Designing a minibinder against the FAS1 domain of mouse periostin

This site on periostin poses a mixed chemical problem. Its helices expose a modest nonpolar surface of alanine, isoleucine, methionine and glycine, bordered by charged side chains, most of them acidic. A binder has to cover that surface while paying for any water it strips from the nearby charges.

The target sequence was: GTSIQDFLEAEDDLSSFRAAAITSDLLESLGRDGHFTLFAPTNEAFEKLPRGVLERIMGDKVASEALMKYHILNTLQCSEAITGGAVFETMEGNTIEIGCEGDSISINGIKMVNKKDIVTKNGVIHLIDEVL

The starting minibinder, 86 residues long, was: NVKVMYRFMKFRARGVGPEEDERSKRLLEKFLRSTKKPAERRLIERYLREMKKPGHARKSLEERVENLERILKEVEEEEAAARAAQ

Computed backbone of the complex, before any changes:
Amino acid sequence: GTSIQDFLEAEDDLSSFRAAAITSDLLESLGRDGHFTLFAPTNEAFEKLPRGVLERIMGDKVASEALMKYHILNTLQCSEAITGGAVFETMEGNTIEIGCEGDSISINGIKMVNKKDIVTKNGVIHLIDEVL
Amino acid sequence: NVKVMYRFMKFRARGVGPEEDERSKRLLEKFLRSTKKPAERRLIERYLREMKKPGHARKSLEERVENLERILKEVEEEEAAARAAQ
Repeated sequence: GTSIQDFLEAEDDLSSFRAAAITSDLLESLGRDGHFTLFAPTNEAFEKLPRGVLERIMGDKVASEALMKYHILNTLQCSEAITGGAVFETMEGNTIEIGCEGDSISINGIKMVNKKDIVTKNGVIHLIDEVL
Repeated sequence: NVKVMYRFMKFRARGVGPEEDERSKRLLEKFLRSTKKPAERRLIERYLREMKKPGHARKSLEERVENLERILKEVEEEEAAARAAQ
């Protein structure tokens, strides 16, 4: 089956996020056994950041690691498992609030999920259009 | 998407001095070891080859960007040719 690592390696629209995964040395970790939830910002999401921010992150292992860890949960959260809003601790150690409004998933009160419930052998991926 | 890597490489070209050049080479070598995308690999490999030539340290920012853009164009043309042959 396909892992989160495999998905990130294959998807051209996730090349910015993949670069941060490489810089941080976390890409291979996303290929290991586990039950991860990844909120993966698309390249479009990164385009919304101020000029130069992505490039600075790509060259900074600590910044890349923090970014990656803020987008990963160590629990499996498909959209059906998210009911009425819940707070989860990211791998970074801070919390994020995930909510449902109709068919939309919000993160920290912002509707940003544009494709949800991509199942892999070691977790679930939600594509987001903002960087958390 | 080779454009993301191009943006990074262009950003790094602005760095001045042998320490910045060495840091950029190490980052690009790291990306090269990990990326599976042929176009990204070709872009990185070819620019690393340019960075390792004796005259690179003397090149202006404009000269570095021109070399990078030339390489990007070559890679994009090769990608287009590969798609047409499928």

Every structure and outcome here reflects a computed view of the interface, and none was measured in a lab. All substitutions were in the binder.

At the start, the binder's first helix laid Val4, Phe8 and Phe11 against the target, mostly between target Glu55 and Gly59. Its second helix covered target Ala19, Ile22 and Thr23, and the following loop met the acidic stretch around target Glu9 and Asp12.

With the starting design as the baseline, V65L/N67I raised predicted affinity. Both positions sat in the binder's fourth helix and made no steady target contact before or after, so contacts did not explain the gain. An effect on the binder's own fold was possible. This variant became the current lead.

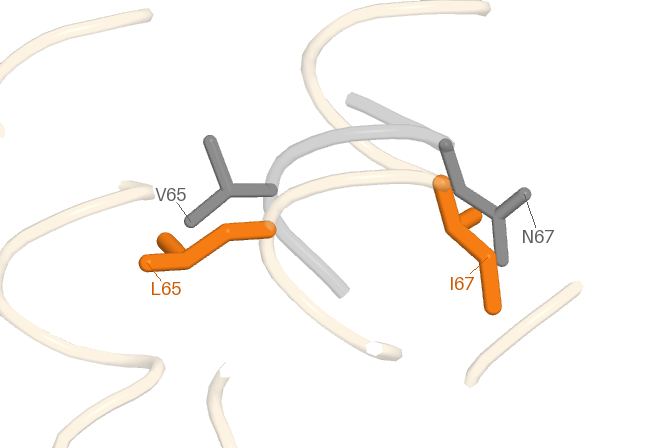
V65L/N67I, with old side chains in gray and new ones in orange; target residues, blue in these close-ups, are too distant to appear here. The close-ups each come from a single predicted structure, whose polar contacts are dashed; a bond that most other predictions lack is treated as absent in the text.

When F11A/K37R was introduced into the current lead, modelled binding was greatly weakened, and no reliable pose emerged. Binder Phe11 had rested against target Glu55 and Arg56, while binder Lys37 had touched target Ala10 and formed a salt bridge with Asp12. Arginine keeps the charge, so losing the ring seemed the likelier cause.

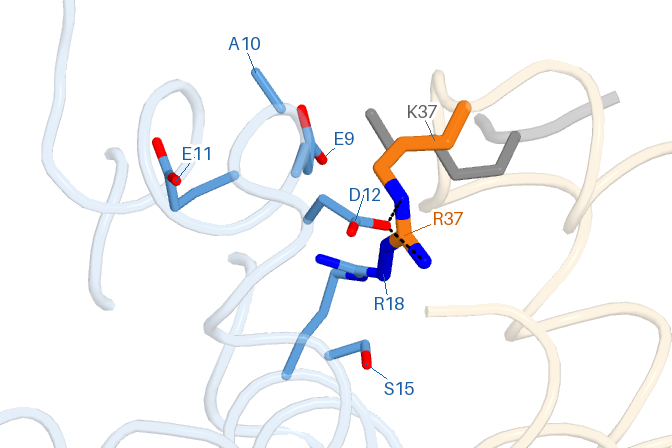
K37R near target Glu9, Ala10, Asp12 and Arg18.

With M5L/R7W, the binder was predicted to bind far less readily and could not be placed with confidence. In the first helix, Met5 had only grazed target Met58, but Arg7 had paired with target Glu55. Replacing that charge with a bulky indole plausibly mattered more.

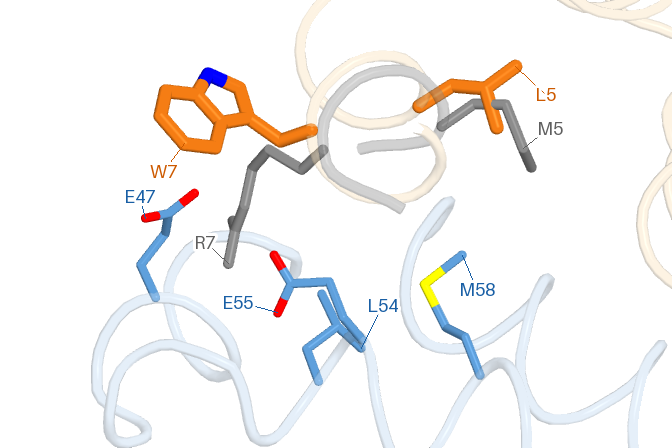
M5L/R7W overlaid on the earlier pose, near target Glu47, Leu54, Glu55 and Met58.

Computationally, the binder carrying F8V/E19G bound much less favorably than the current lead, with no dependable pose. Binder Phe8 had covered target Glu55, Met58 and Gly59, a span probably beyond valine's reach. Binder Glu19 had no steady contact, though glycine there could have loosened the second helix.

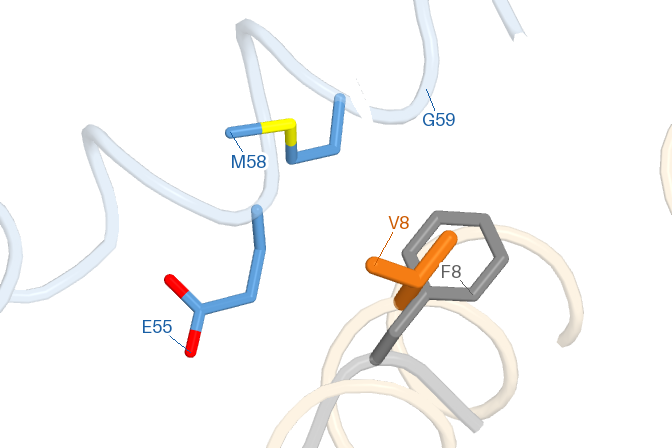
F8V opposite target Glu55, Met58 and Gly59.

The F11K/K36M variant was expected to bind far less tightly, and its placement was uncertain. It removed both the ring lying against target Glu55 and Arg56 and the loop lysine lying against target Glu9. A lysine at binder position 11 might also have been repelled by target Arg56.

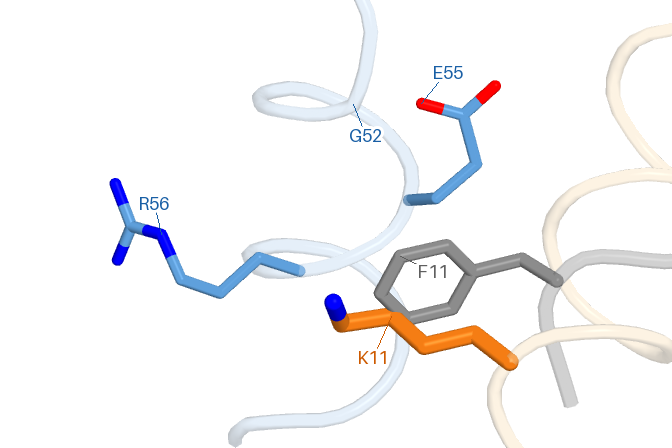
F11K beside target Gly52, Glu55 and Arg56.

Relative to the current lead, R7L/K30R sharply lowered predicted affinity and left no trustworthy pose. Leucine could not keep the salt bridge to target Glu55. On the second helix, Lys30 had touched target Ile22, hydrogen bonded to the Thr23 backbone and paired with Asp25, despite the like charge of target Lys61 nearby. The broader tip of arginine may have fitted that niche poorly.

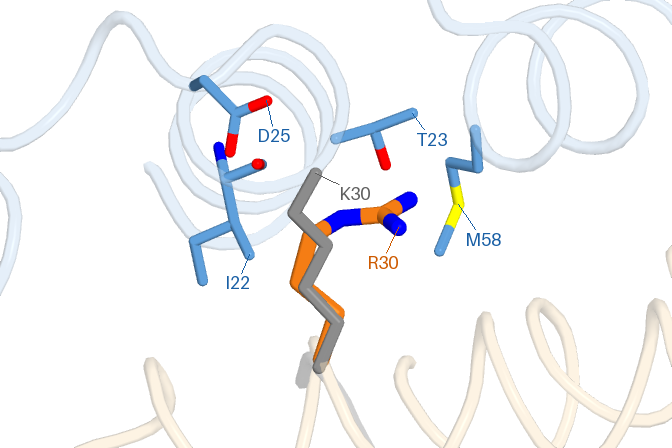
K30R overlaid on the earlier pose, near target Ile22, Thr23 and Asp25.

Introducing N1L/L27R severely weakened computed binding, and the complex became ill defined. The binder's terminal Asn1 had only brushed target Asp12, whereas Leu27, on the second helix, had sat against target Gly59. Arginine there probably put a charge into a close nonpolar contact near target Lys61.

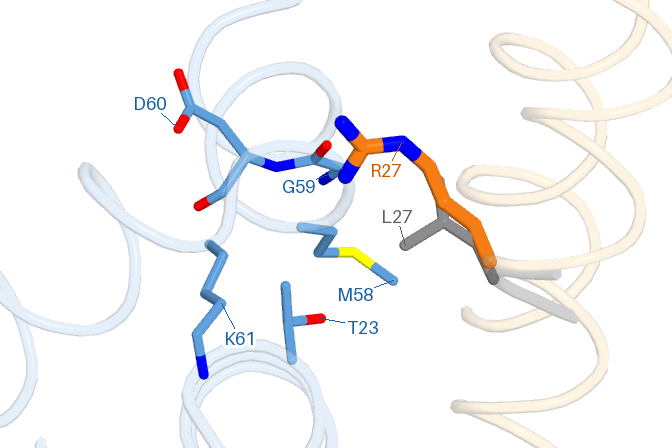
L27R overlaid on the earlier pose, near target Thr23, Gly59 and Lys61.

Carrying V4Q/K30R, the binder was modelled as binding much less readily, without a convincing pose. Val4, on the first helix, had nestled against target Ser16 and Met58, where a longer polar amide could be costly to bury. K30R again came with a partner, so its share remained unknown.

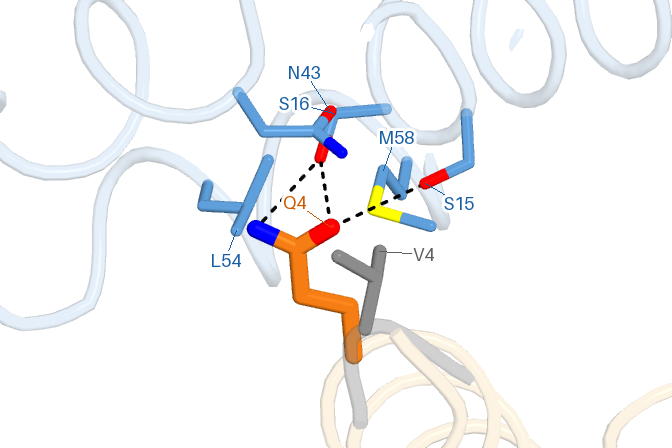
V4Q among target Ser15, Ser16, Asn43, Leu54 and Met58.

In the prediction, K30A/K37D bound less favorably than the current lead, and in a different pose. Both binder lysines lost their salt bridges, to target Asp25 and Asp12 respectively. Binder Ala30 merely skimmed target Asp60 and Val62, and binder Asp37 made no lasting contact. The target's acidic edge likely disfavored another carboxylate.

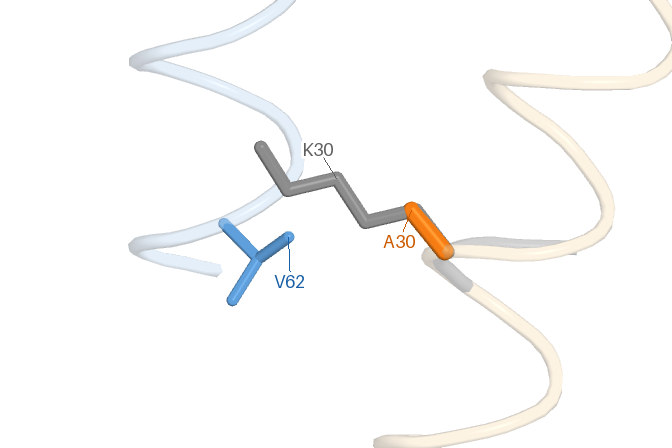
K30A near target Val62, with the old binder overlaid on the new pose.

The F8R/K30A variant was predicted to bind far less tightly, with no credible placement. It put a charge where the binder's Phe8 ring had covered target Met58 and Gly59, and removed the bridge to target Asp25. The previous variant had still docked with K30A, which pointed toward F8R without isolating it.

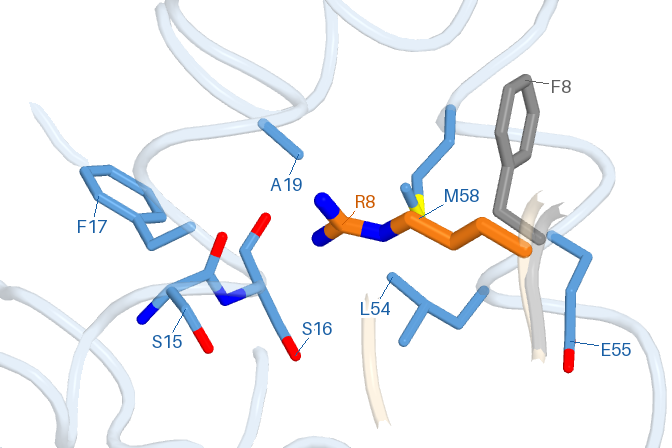
F8R overlaid on the earlier pose, near target Ser16, Ala19, Glu55 and Met58.

Against the same baseline, F31W/K36M greatly lowered computed affinity and gave no reliable complex. Phe31, on the binder's second helix, had fitted against target Ala19 and Ile22, perhaps too snugly to admit tryptophan. Losing the loop's positive charge beside target Glu9 could also have contributed.

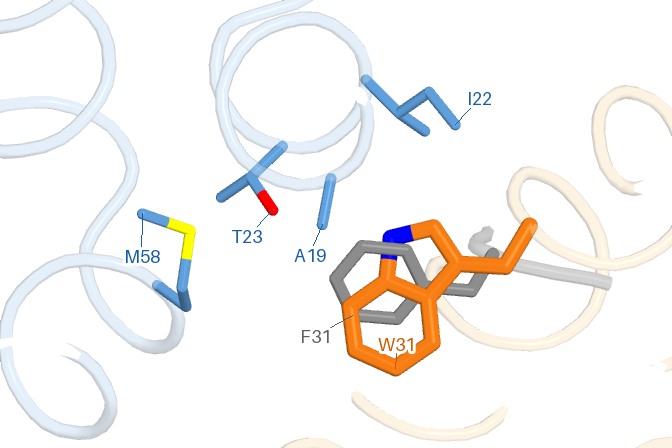
F31W facing target Ala19, Ile22, Thr23 and Met58.

When K36R/K37I was introduced, predicted binding improved. Binder Lys36 had simply leaned on target Glu9. Arg36 kept that contact and added salt bridges to target Asp6 and Glu9, plus a hydrogen bond between its backbone and that of Glu9. A guanidinium group can engage two carboxylates, which may explain the fit. Binder Ile37 gave up lysine's salt bridge and hydrogen bond but packed against target Ala10 and Asp12.

Elsewhere, binder Asn1 gained backbone hydrogen bonds with target Asp12 and Ser15, and binder Leu27 reached target Thr23, while binder Lys30 lost its hydrogen bond to that threonine. Neither substitution was tested alone. Both joined V65L/N67I in the current lead.

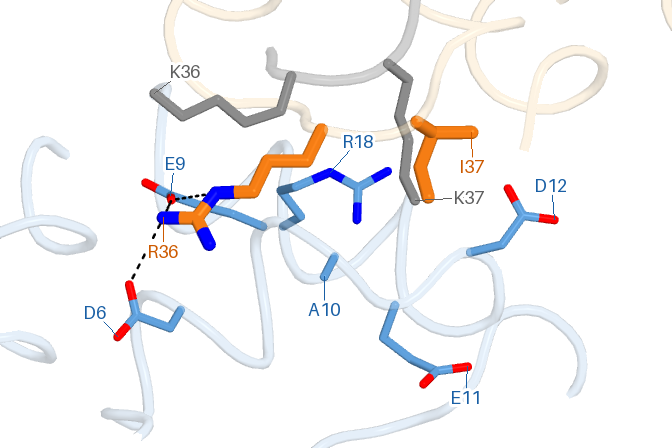
K36R/K37I alongside target Asp6, Glu9, Ala10 and Asp12.

With F11M/G15Y added to this new lead, the binder was expected to bind much less readily. Binder Met11 still touched target Glu55 but not Arg56, and Tyr15, in the loop after the first helix, found no steady partner. Despite new contacts near the binder's amino terminus, its Val4, Phe8 and Leu27 lost their packing against target Met58, Gly59 and Thr23, respectively, suggesting a poorer seat on the nonpolar patch.

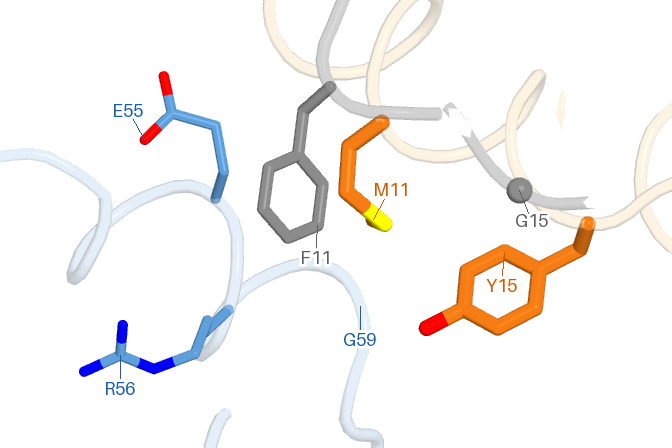
F11M/G15Y with target Glu55, Arg56 and Gly59.

Computationally, G15Y/S24Q bound far less favorably than the current lead. Neither the loop position nor position 24 in the second helix held a steady target contact before or after. Yet binder Val4, Arg7 and Phe8 lost packing against target Met58, Glu55 and Gly59, respectively. The similar losses in both G15Y variants suggested that glycine helped the loop position the first helix.

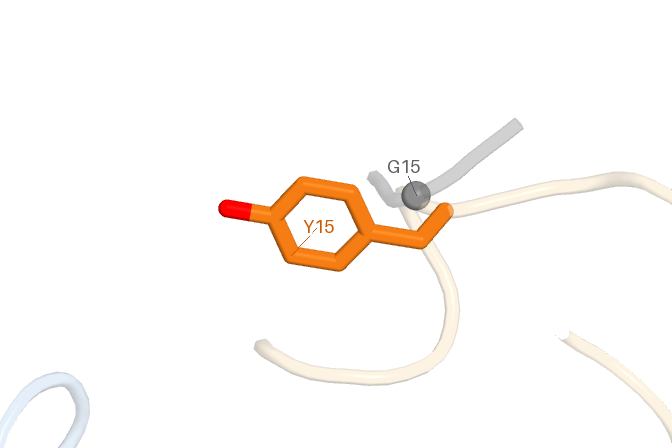
G15Y, with no target residue close enough to be drawn.

The L27D/F31G variant was modelled as binding much less tightly, and no clear pose remained. Binder Leu27 had covered target Thr23 and Gly59, and binder Phe31 had covered target Ala19 and Ile22. A carboxylate and a glycine presumably erased much of the second helix's nonpolar face.

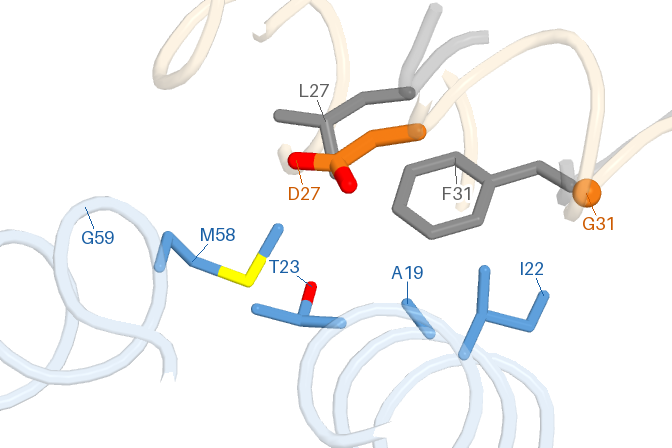
L27D/F31G opposite target Ala19, Ile22, Thr23 and Gly59.

Compared with the current lead, L27T/E40L steeply lowered predicted affinity, leaving the docking uncertain. Threonine offered less nonpolar reach toward target Thr23 and Gly59. Replacing Glu40, on the binder's third helix, removed a like charge near target Asp12 but also a salt bridge to target Arg18. Either substitution could have been responsible.

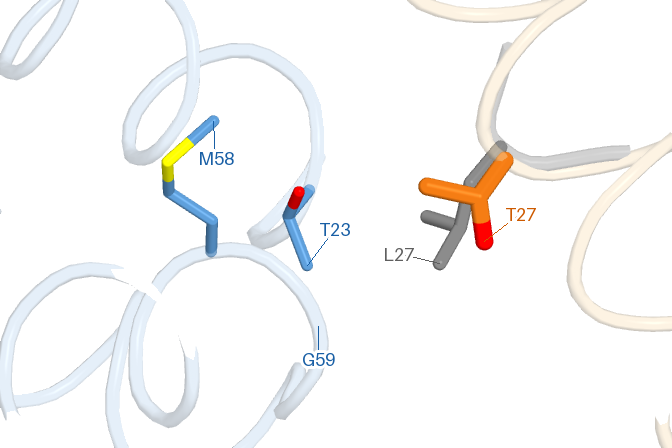
L27T overlaid on the earlier pose, near target Thr23, Met58 and Gly59.

Introducing R36D/E40L greatly weakened modelled binding, with no dependable placement. The pair removed the binder's salt bridges to target Asp6, Glu9 and Arg18, and the new aspartate probably faced repulsion from the two acids.

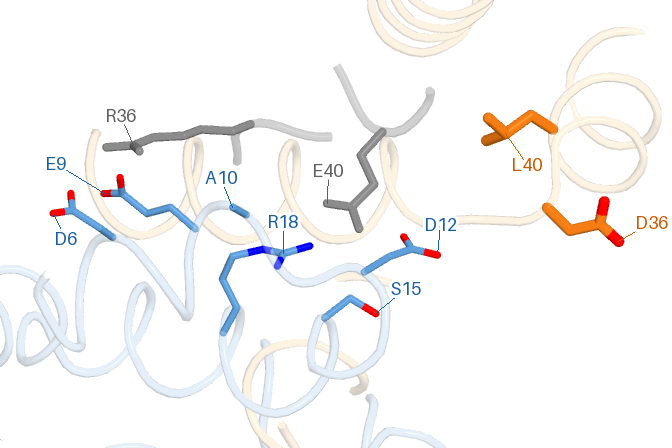
R36D/E40L overlaid on the earlier pose, near target Asp6, Glu9, Asp12 and Arg18.

The best design overall carried K36R/K37I/V65L/N67I. It had a confidently modelled interface and was predicted to bind far better than the start.

Its sequence was: NVKVMYRFMKFRARGVGPEEDERSKRLLEKFLRSTRIPAERRLIERYLREMKKPGHARKSLEERLEILERILKEVEEEEAAARAAQ

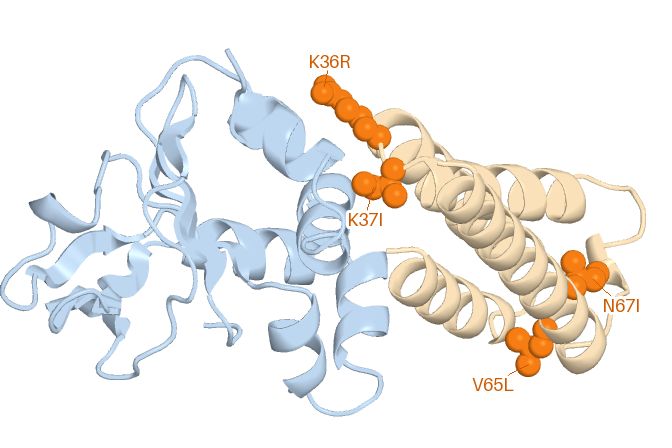
The final complex, with the target in pale blue, the binder in pale orange and side chains that differ from the start as orange spheres.

The predictions favored a binder with a nonpolar center: Val4 and Phe8 over target Met58, Phe11 along target Glu55 and Arg56, Leu27 against target Thr23 and Gly59, and Phe31 on target Ala19 and Ile22. Around it they favored complementary charges, with binder Arg7, Lys30 and Glu40 meeting target Glu55, Asp25 and Arg18. At the acidic edge, the preferred binder loop combined Arg36, bridging target Asp6 and Glu9, with a nonpolar Ile37. Away from the interface, they favored binder Leu65 with Ile67, and keeping Gly15.

They disfavored variants that shrank or enlarged the central rings, put polar or charged groups on the nonpolar face, or brought aspartate to the acidic edge. Because every variant carried two substitutions, these preferences for individual positions remained inferences.